Biochemist: The target is Cupin domain-containing protein 5 from Pseudonocardia: MFQNNSVLVPTTLADAVIHLHGDGAAEAAARRGGTAPGRWTVAAVRARSDADLHSDVWERHADGDEVLCAMSGGFDVHVRAADGGRETVVALTAPGSAVVVPAATWHRVSVRDPGDLLAVTRRSGTTHEHVREPGRPR

The starting binder is a nanobody, numbered sequentially: QVQLVESGGGLVQPGGRLRLSCAASGFDLEDAIMQWYRQSPGTERELVAAIFISDGSTDYGDSVKGRFTISRDNAKTTVYLEMNSLKPEDTATYYCSAYQDFRTYWGRGTQVTVSS

Predicted starting complex, target first:
Amino acid sequence: MFQNNSVLVPTTLADAVIHLHGDGAAEAAARRGGTAPGRWTVAAVRARSDADLHSDVWERHADGDEVLCAMSGGFDVHVRAADGGRETVVALTAPGSAVVVPAATWHRVSVRDPGDLLAVTRRSGTTHEHVREPGRPR
Amino acid sequence: QVQLVESGGGLVQPGGRLRLSCAASGFDLEDAIMQWYRQSPGTERELVAAIFISDGSTDYGDSVKGRFTISRDNAKTTVYLEMNSLKPEDTATYYCSAYQDFRTYWGRGTQVTVSS
């Protein structure tokens, strides 16, 4: 689509995402969610606190690796073994710091210093799990 | 375009019951976390209940555990909050919220008033 002028029009990732397709095409799109297979999605969030990232929830992306990049501020990427035991933490504290989270790895992100986090994620096969909190009734 | 629309609020006596609904449109909820928050004037929004759409697991704020139940329909397009044993302290605007892909979406809210 595009039938308007050939002028490039910038998109803000606060309101949109960019989908990257296997044939090399890329397109900006509204944030509608979804787990369509065969693509990665570039998204960004300005995170002021852990709530902006739902840091109390583990995520797992079965179908592809994920890139997480601190564009500003600082973030902790918490990674846990499939058996639910050991957590390790990767800190992203210098501007441009990034990590690749391997497919099917349970992870969550918390805010060390408020800032902008960029993600490139393949969301098909995504699942979630609560962080277990003390005192929560069954 | 994503929209969340709440309904079912109203005036009810203490001990009463209400059922809130939140209809989502323009939104593929498969990997979403759907939530109800509430807010009284002069206070911060408070989490009431959450449901993970992919597997149906739930979580609740301490003040509503055992009285409120969050659920989803089979098509995963509507989320409900069943509110039992309502108290004056439950009076608030109730907001439906969706979190997905680093973004939180909010509905406009529906008022629940519990008074005699």
């Amino acid at each position: 689509m595009f039938q308007n002028n050939s002028v490039l029009v910038p998109t803000t990732l606060a309101d949109a995402v960019i989908h990257l397709h296997g044939d090399g095409a890329a397109e900006a799109a509204a944030r509608r969610g979804g787990t369509a297979p065969g693509r990665w999605t570039v998204a960004a969030v300005r995170a002021r606190s852990d709530a902006d990232l739902h840091s109390d929830v583990w995520e797992r992306h079965a179908d592809g690796d994920e890139v997480l990049c601190a564009m500003s501020g600082g973030f902790d990427v918490h990674v846990r073994a499939a058996d639910g035991g050991r957590e390790t933490v990767v800190a992203l504290t210098a501007p441009g710091s990034a990590v690749v989270v391997p497919a099917a790895t349970w992870h969550r992100v918390s805010v060390r210093d408020p800032g902008d986090l960029l993600a490139v994620t393949r969301r098909s096969g995504t699942t979630h799990e609560h962080v277990r909190e003390p005192g929560r009734p069954r | 375009q994503v929209q969340l629309v709440e309904s079912g609020g109203g005036l009810v006596q203490p001990g009463g019951r209400l059922r809130l609904s939140c209809a989502a449109s323009g939104f593929d909820l498969e990997d979403a976390i759907m939530q109800w928050y509430r807010q009284s004037p002069g206070t911060e929004r408070e989490l009431v209940a959450a449901i993970f759409i992919s597997d149906g697991s739930t979580d609740y704020g301490d003040s509503v555990k055992g009285r409120f139940t969050i659920s989803r329909d089979n098509a995963k397009t509507t989320v409900y909050l069943e509110m039992n044993s309502l108290k004056p302290e439950d009076t608030a605007t109730y907001y439906c919220s969706a979190y997905q892909d680093f973004r939180t979406y909010w509905g406009r809210g529906t008022q629940v008033t519990v008074s005699s």

Where does it sit?

Structural biologist: Its CDR1 meets the target's Arg32 loop, CDR2 covers target His128 and His130, and CDR3 reaches target Val45, Leu53 and His54. All structures and binding effects here are a prediction model's presumably reasonable guesses, not measurements.

Biochemist: Take the binder mutations in order. What about p.Ser57Tyr/p.Asp101Glu?

Structural biologist: Ser57 in CDR2 has no steady partner, while the backbone of CDR3's Asp101 hydrogen-bonds to target Arg31 and the residue touches Arg123. The candidate is computed to be neutral, so the start remains the baseline. Tyr57 reaches target Glu129 and His130, but Glu101 loses Arg123, perhaps an even trade.

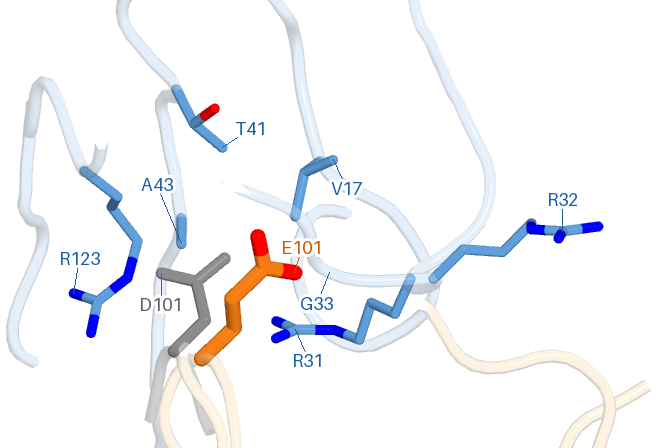
Close-up of p.Asp101Glu near target Arg31 and Arg123, with the old side chain gray, the new orange and target residues blue. These views use one predicted model apiece and draw its polar contacts as dashes; only those that persist from model to model count as bonds in the text.

Biochemist: And p.Tyr99Asn/p.Arg103Thr, in CDR3?

Structural biologist: Tyr99 lies against target Leu53 and His54; Arg103 bonds to target Ala14's backbone, near the like-charged Arg31. This pair is computed to be unfavorable. No reliable pose emerges, so contacts cannot explain why.

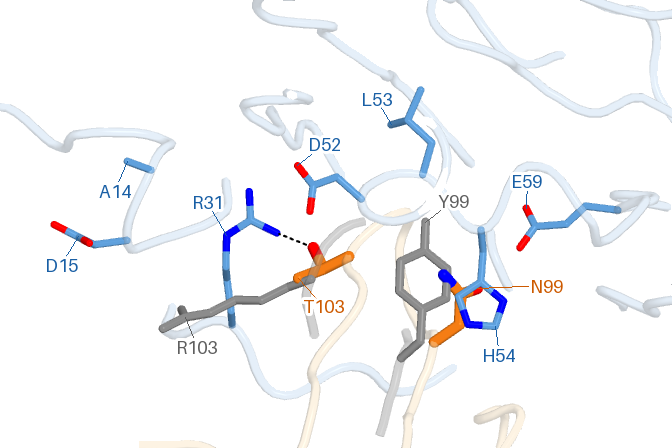
Mutations p.Tyr99Asn/p.Arg103Thr with target Ala14, Arg31, Leu53 and His54.

Biochemist: What about p.Tyr99His/p.Tyr105Phe?

Structural biologist: Tyr99 also bonds to target Leu53's backbone, whereas CDR3's Tyr105 only grazes target Arg31. The result is computed to be unfavorable. Placement is again uncertain, though both setbacks share the loss of Tyr99.

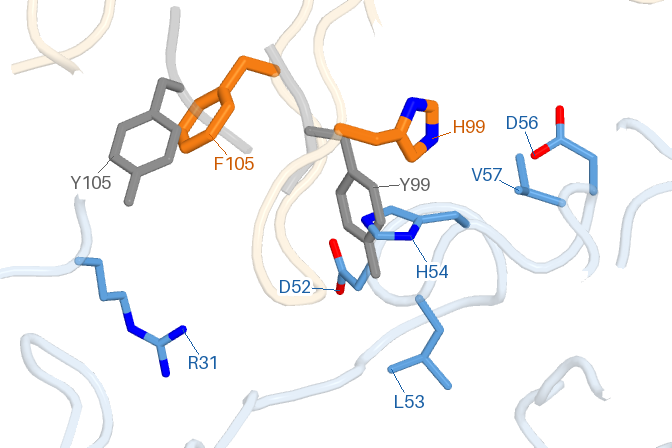
Mutations p.Tyr99His/p.Tyr105Phe with target Arg31, Leu53 and His54.

Biochemist: How does p.Asp55Glu/p.Thr104Ser fare?

Structural biologist: Neither Asp55 in CDR2 nor Thr104 in CDR3 holds a steady contact. Computed to be favorable, this candidate becomes the baseline. Glu55 bonds to target His128's backbone, and Ser104 pairs backbone to backbone with target Asp52. Longer reach at 55 and less bulk at 104 may permit these bonds.

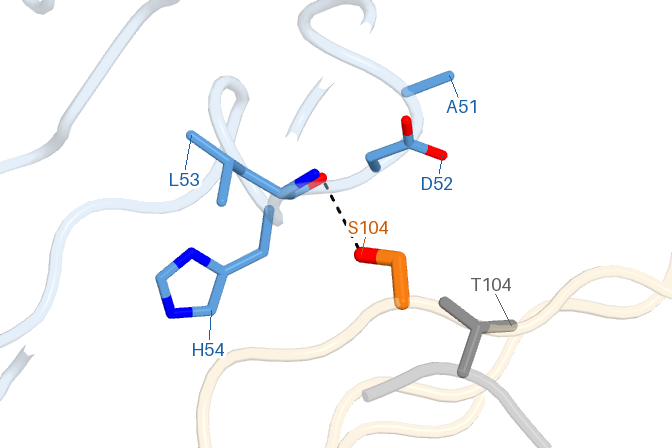
Mutation p.Thr104Ser beside target Ala51 through His54.

Biochemist: And p.Ile33Tyr/p.Phe102Lys?

Structural biologist: CDR1's Ile33 now touches target His128, and CDR3's Phe102 target Ala119. The pair is computed to be strongly favorable and is carried forward. Tyr33 spans target Val57, His128 and His130, hydrogen-bonding to the last. Lys102 forms salt bridges with target Glu59 and Glu66 and hydrogen bonds with His61 and His107. That acidic, polar pocket probably suits an amine better than a phenyl ring, though either mutation could drive the gain.

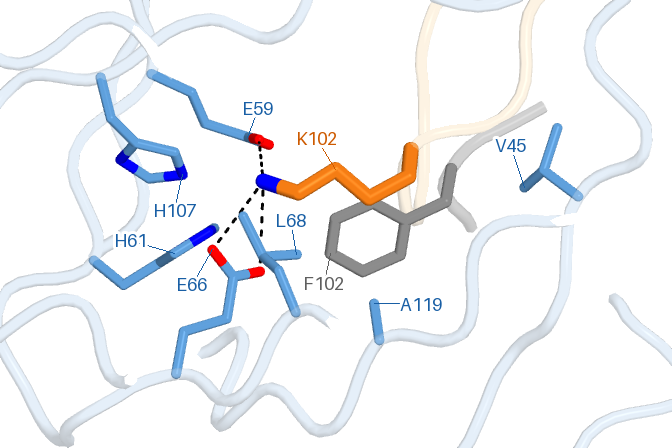
Mutation p.Phe102Lys among target Glu59, His61, Glu66 and His107.

Biochemist: What happens with p.Phe27Ala/p.Asp59Tyr/p.Ser104Asn?

Structural biologist: CDR1's Phe27 rests on target Arg32, CDR2's Asp59 skims target His130, and Ser104 now hydrogen-bonds along the target backbone from Ala51 to His54. The trio is computed to be strongly unfavorable. Tyr59 meets His130, but Ala27 scarcely reaches Arg32 and Asn104 bonds only to Ala51. Lost packing and hydrogen bonds could both matter.

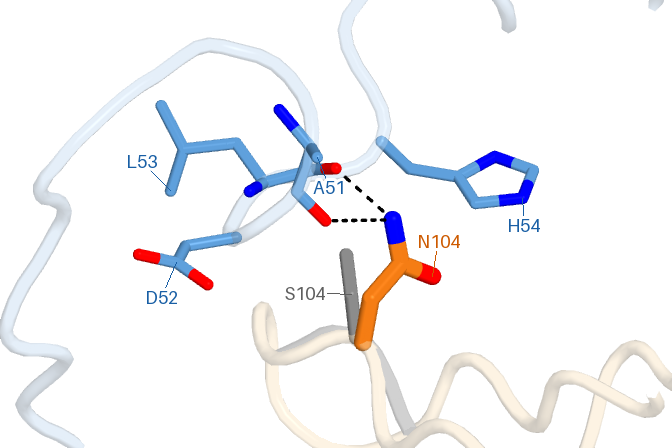
Mutation p.Ser104Asn beside target Ala51 through His54.

Biochemist: And p.Asp59Gln/p.Ser104Ile?

Structural biologist: Again Asp59 is peripheral and Ser104 holds its network. This candidate too is computed to be strongly unfavorable. Gln59 gains a bond to target His130's backbone, but Ile104 touches target Asp52 and His54 without hydrogen bonds. A branched, nonpolar side chain probably prevents serine's close approach.

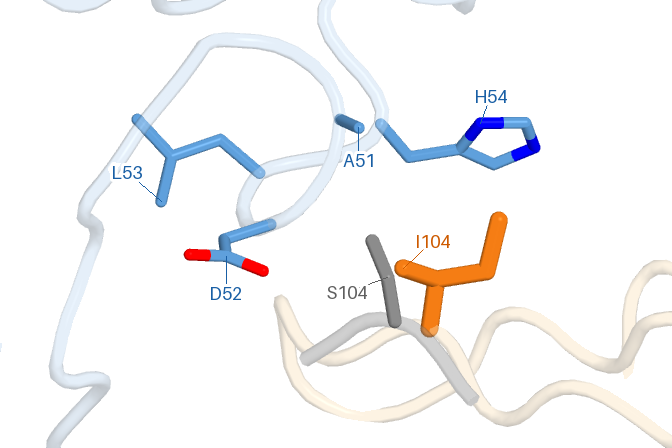
Mutation p.Ser104Ile beside target Asp52 and His54.

Biochemist: What of p.Phe52Trp/p.Tyr99Glu?

Structural biologist: CDR2's Phe52 covers target Thr126 and His128; Tyr99 nestles among target Leu53, His54, Val57, Glu59 and His128. Replacing both is computed to be strongly unfavorable. Trp52 keeps only His128. Glu99 bridges to target Arg123 but sheds most of the ring's packing and approaches the negative Glu59, a likely repulsion.

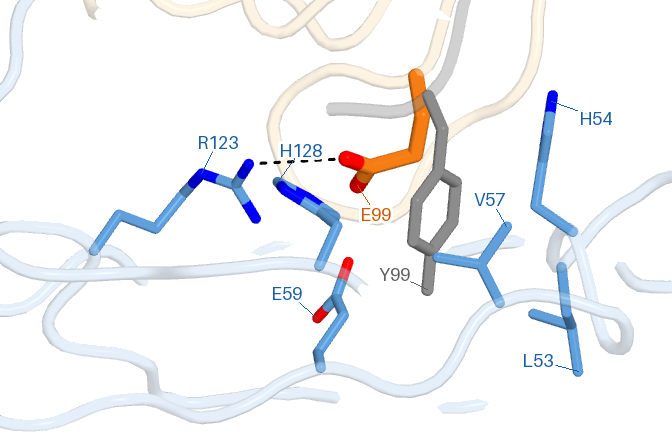
Mutation p.Tyr99Glu with target His54, Glu59 and Arg123.

Biochemist: And p.Glu55His/p.Tyr99Ala/p.Arg103Ile?

Structural biologist: Glu55 by now just brushes target Thr127, Tyr99 fills its niche, and Arg103 contacts target Ala14, Arg31 and Val45. Together the mutations are computed to be unfavorable. His55 finds no steady partner, Ala99 keeps only target His54, and Ile103 only Arg31. Relieving the repulsion between arginines apparently cannot repay the lost contacts.

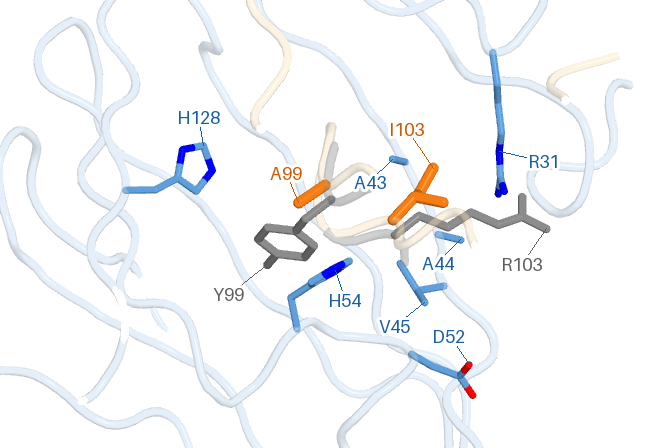
Mutations p.Tyr99Ala/p.Arg103Ile with target Arg31, Val45 and His54.

Biochemist: How about p.Lys102Asn/p.Ser104Asn?

Structural biologist: Lys102 occupies the acidic pocket, and Ser104 grips the target backbone. The change is computed to be unfavorable. Asn102 hydrogen-bonds to target Glu66 but, being neutral, forms no salt bridges; Asn104 keeps bonds only to target Ala51 and Asp52. Both anchors are probably weakened.

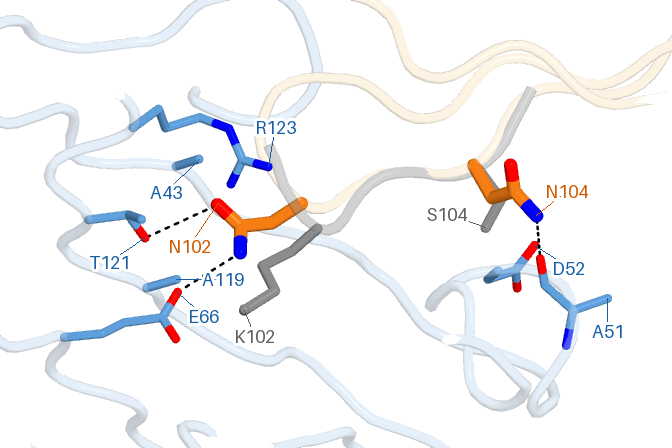
Mutations p.Lys102Asn/p.Ser104Asn with target Ala51, Asp52 and Glu66.

Biochemist: And p.Gln35Thr/p.Tyr99Phe/p.Asp101Glu?

Structural biologist: CDR1's Gln35 bonds to target His54, Tyr99 sits in its niche, and Asp101 bridges to target Arg123. The combination is computed to be favorable, giving a new baseline. Thr35 touches target His130, which gains a hydrogen bond from binder framework Tyr37. Phe99 preserves the ring's packing, suggesting the hydroxyl is dispensable. The longer Glu101 bridges to target Arg31, though it also appeared in a neutral candidate, so credit stays shared.

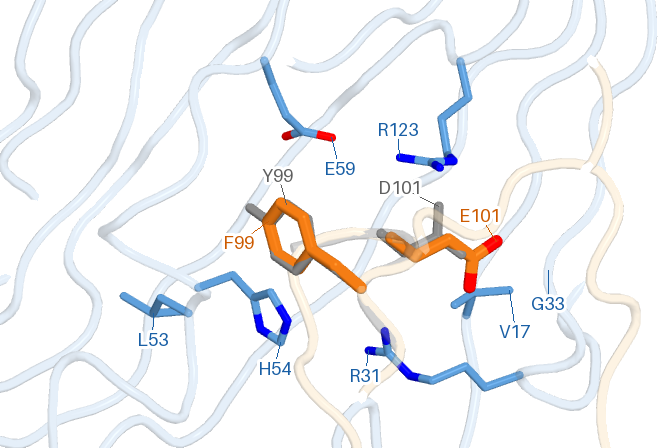
Mutations p.Tyr99Phe/p.Asp101Glu with target Arg31, His54 and Arg123.

Biochemist: What does p.Asp28Ser/p.Phe99Ser/p.Glu101Asp do?

Structural biologist: CDR1's Asp28 pairs with target Arg32's backbone, Phe99 fills the niche, and Glu101 bridges to target Arg31. The effect is computed to be strongly unfavorable. Ser28 loses the backbone bond, Ser99 touches only target His54, and Asp101 bridges to target Arg123 again. Since earlier baselines carried Asp101, the emptied niche seems a likelier cause.

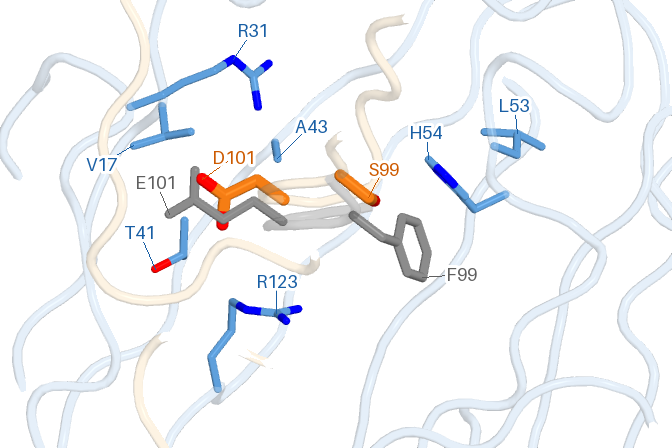
Mutations p.Phe99Ser/p.Glu101Asp with target Arg31, His54 and Arg123.

Biochemist: And p.Asp28Val/p.Phe52Leu?

Structural biologist: Asp28 has that backbone bond, and Phe52 lies over target Thr126 and His128. This candidate is computed to be about neutral, leaving the baseline unchanged. Val28 keeps the bond, which needs no side-chain atoms, and Leu52 shifts to target Thr127. Both positions seem fairly tolerant.

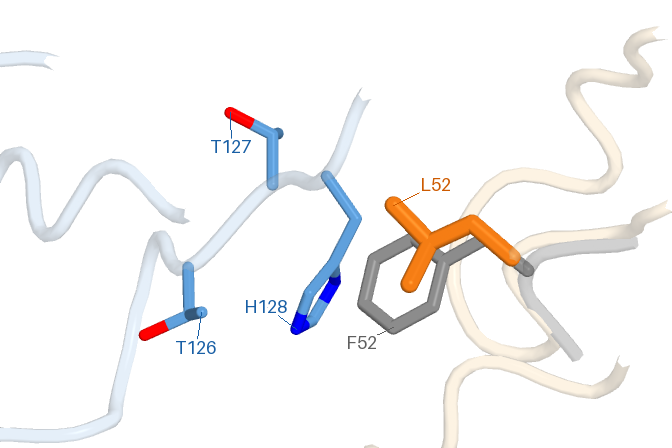
Mutation p.Phe52Leu beside target Thr126, Thr127 and His128.

Biochemist: What about p.Asp28Thr/p.Tyr33Ser?

Structural biologist: Asp28 pairs with target Arg32, while Tyr33 spans target Val57, His128 and His130. These mutations are computed to be strongly unfavorable. Thr28 retains the pairing, but Ser33 reaches only His128, which points toward the missing ring as the cause.

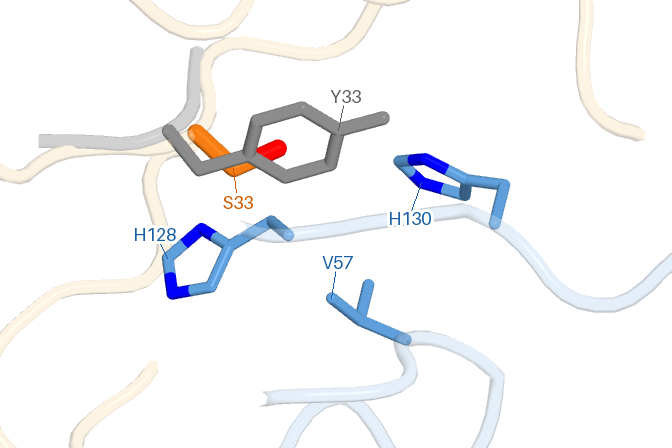
Mutation p.Tyr33Ser with target Val57, His128 and His130.

Biochemist: And p.Phe99Tyr/p.Ser104Met?

Structural biologist: Phe99 occupies the niche, and Ser104 bonds along target Ala51 to His54. The pair is computed to be unfavorable. Tyr99 bonds to target Glu59 but packs less widely, and Met104 makes none of serine's hydrogen bonds. Tyrosine served in earlier baselines, so methionine is the likelier culprit.

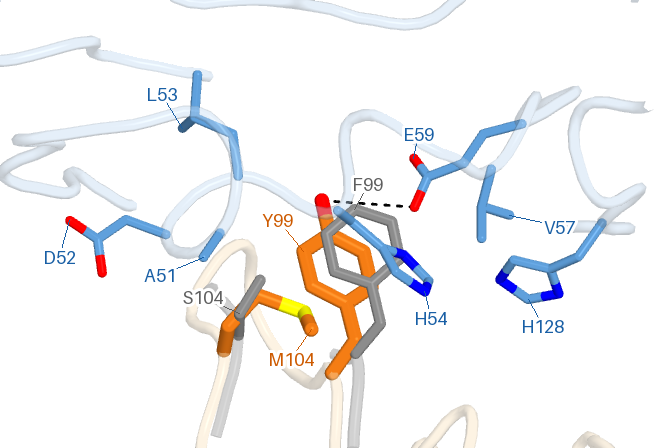
Mutations p.Phe99Tyr/p.Ser104Met with target Asp52, His54 and Glu59.

Biochemist: Which design is best overall?

Structural biologist: The one carrying p.Ile33Tyr/p.Gln35Thr/p.Asp55Glu/p.Tyr99Phe/p.Asp101Glu/p.Phe102Lys/p.Thr104Ser. It is computed to be far more favorable than the start, with a confidently predicted interface: QVQLVESGGGLVQPGGRLRLSCAASGFDLEDAYMTWYRQSPGTERELVAAIFISEGSTDYGDSVKGRFTISRDNAKTTVYLEMNSLKPEDTATYYCSAFQEKRSYWGRGTQVTVSS

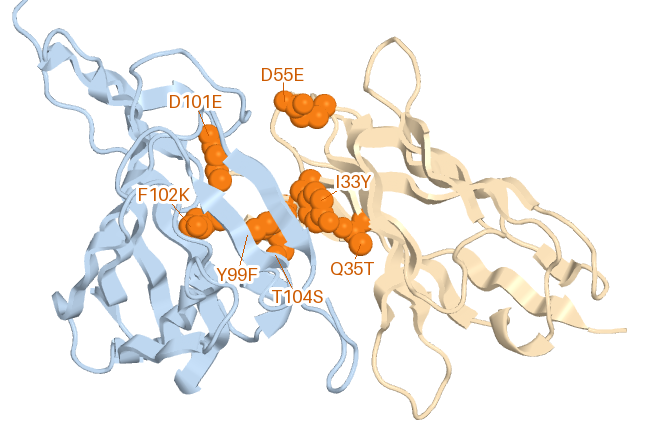
The final complex, target pale blue and binder pale orange, with side chains that differ from the start as orange spheres.

Biochemist: So what does this target want from a binder?

Structural biologist: No mutation appears alone, so these are inferences. The predictions favor four binder anchors: tyrosine at 33 against target His128 and His130, phenylalanine or tyrosine at 99 beside target Leu53 and His54, positively charged lysine at 102 against target Glu59 and Glu66, and small, polar serine at 104 along the target backbone. An acidic residue at 101 can pair with target Arg31 or Arg123, while binder positions 28 and 52 allow some variety. They disfavor shrinking 33, losing the six-membered ring at 99, removing the charge at 102, and adding bulk at 104.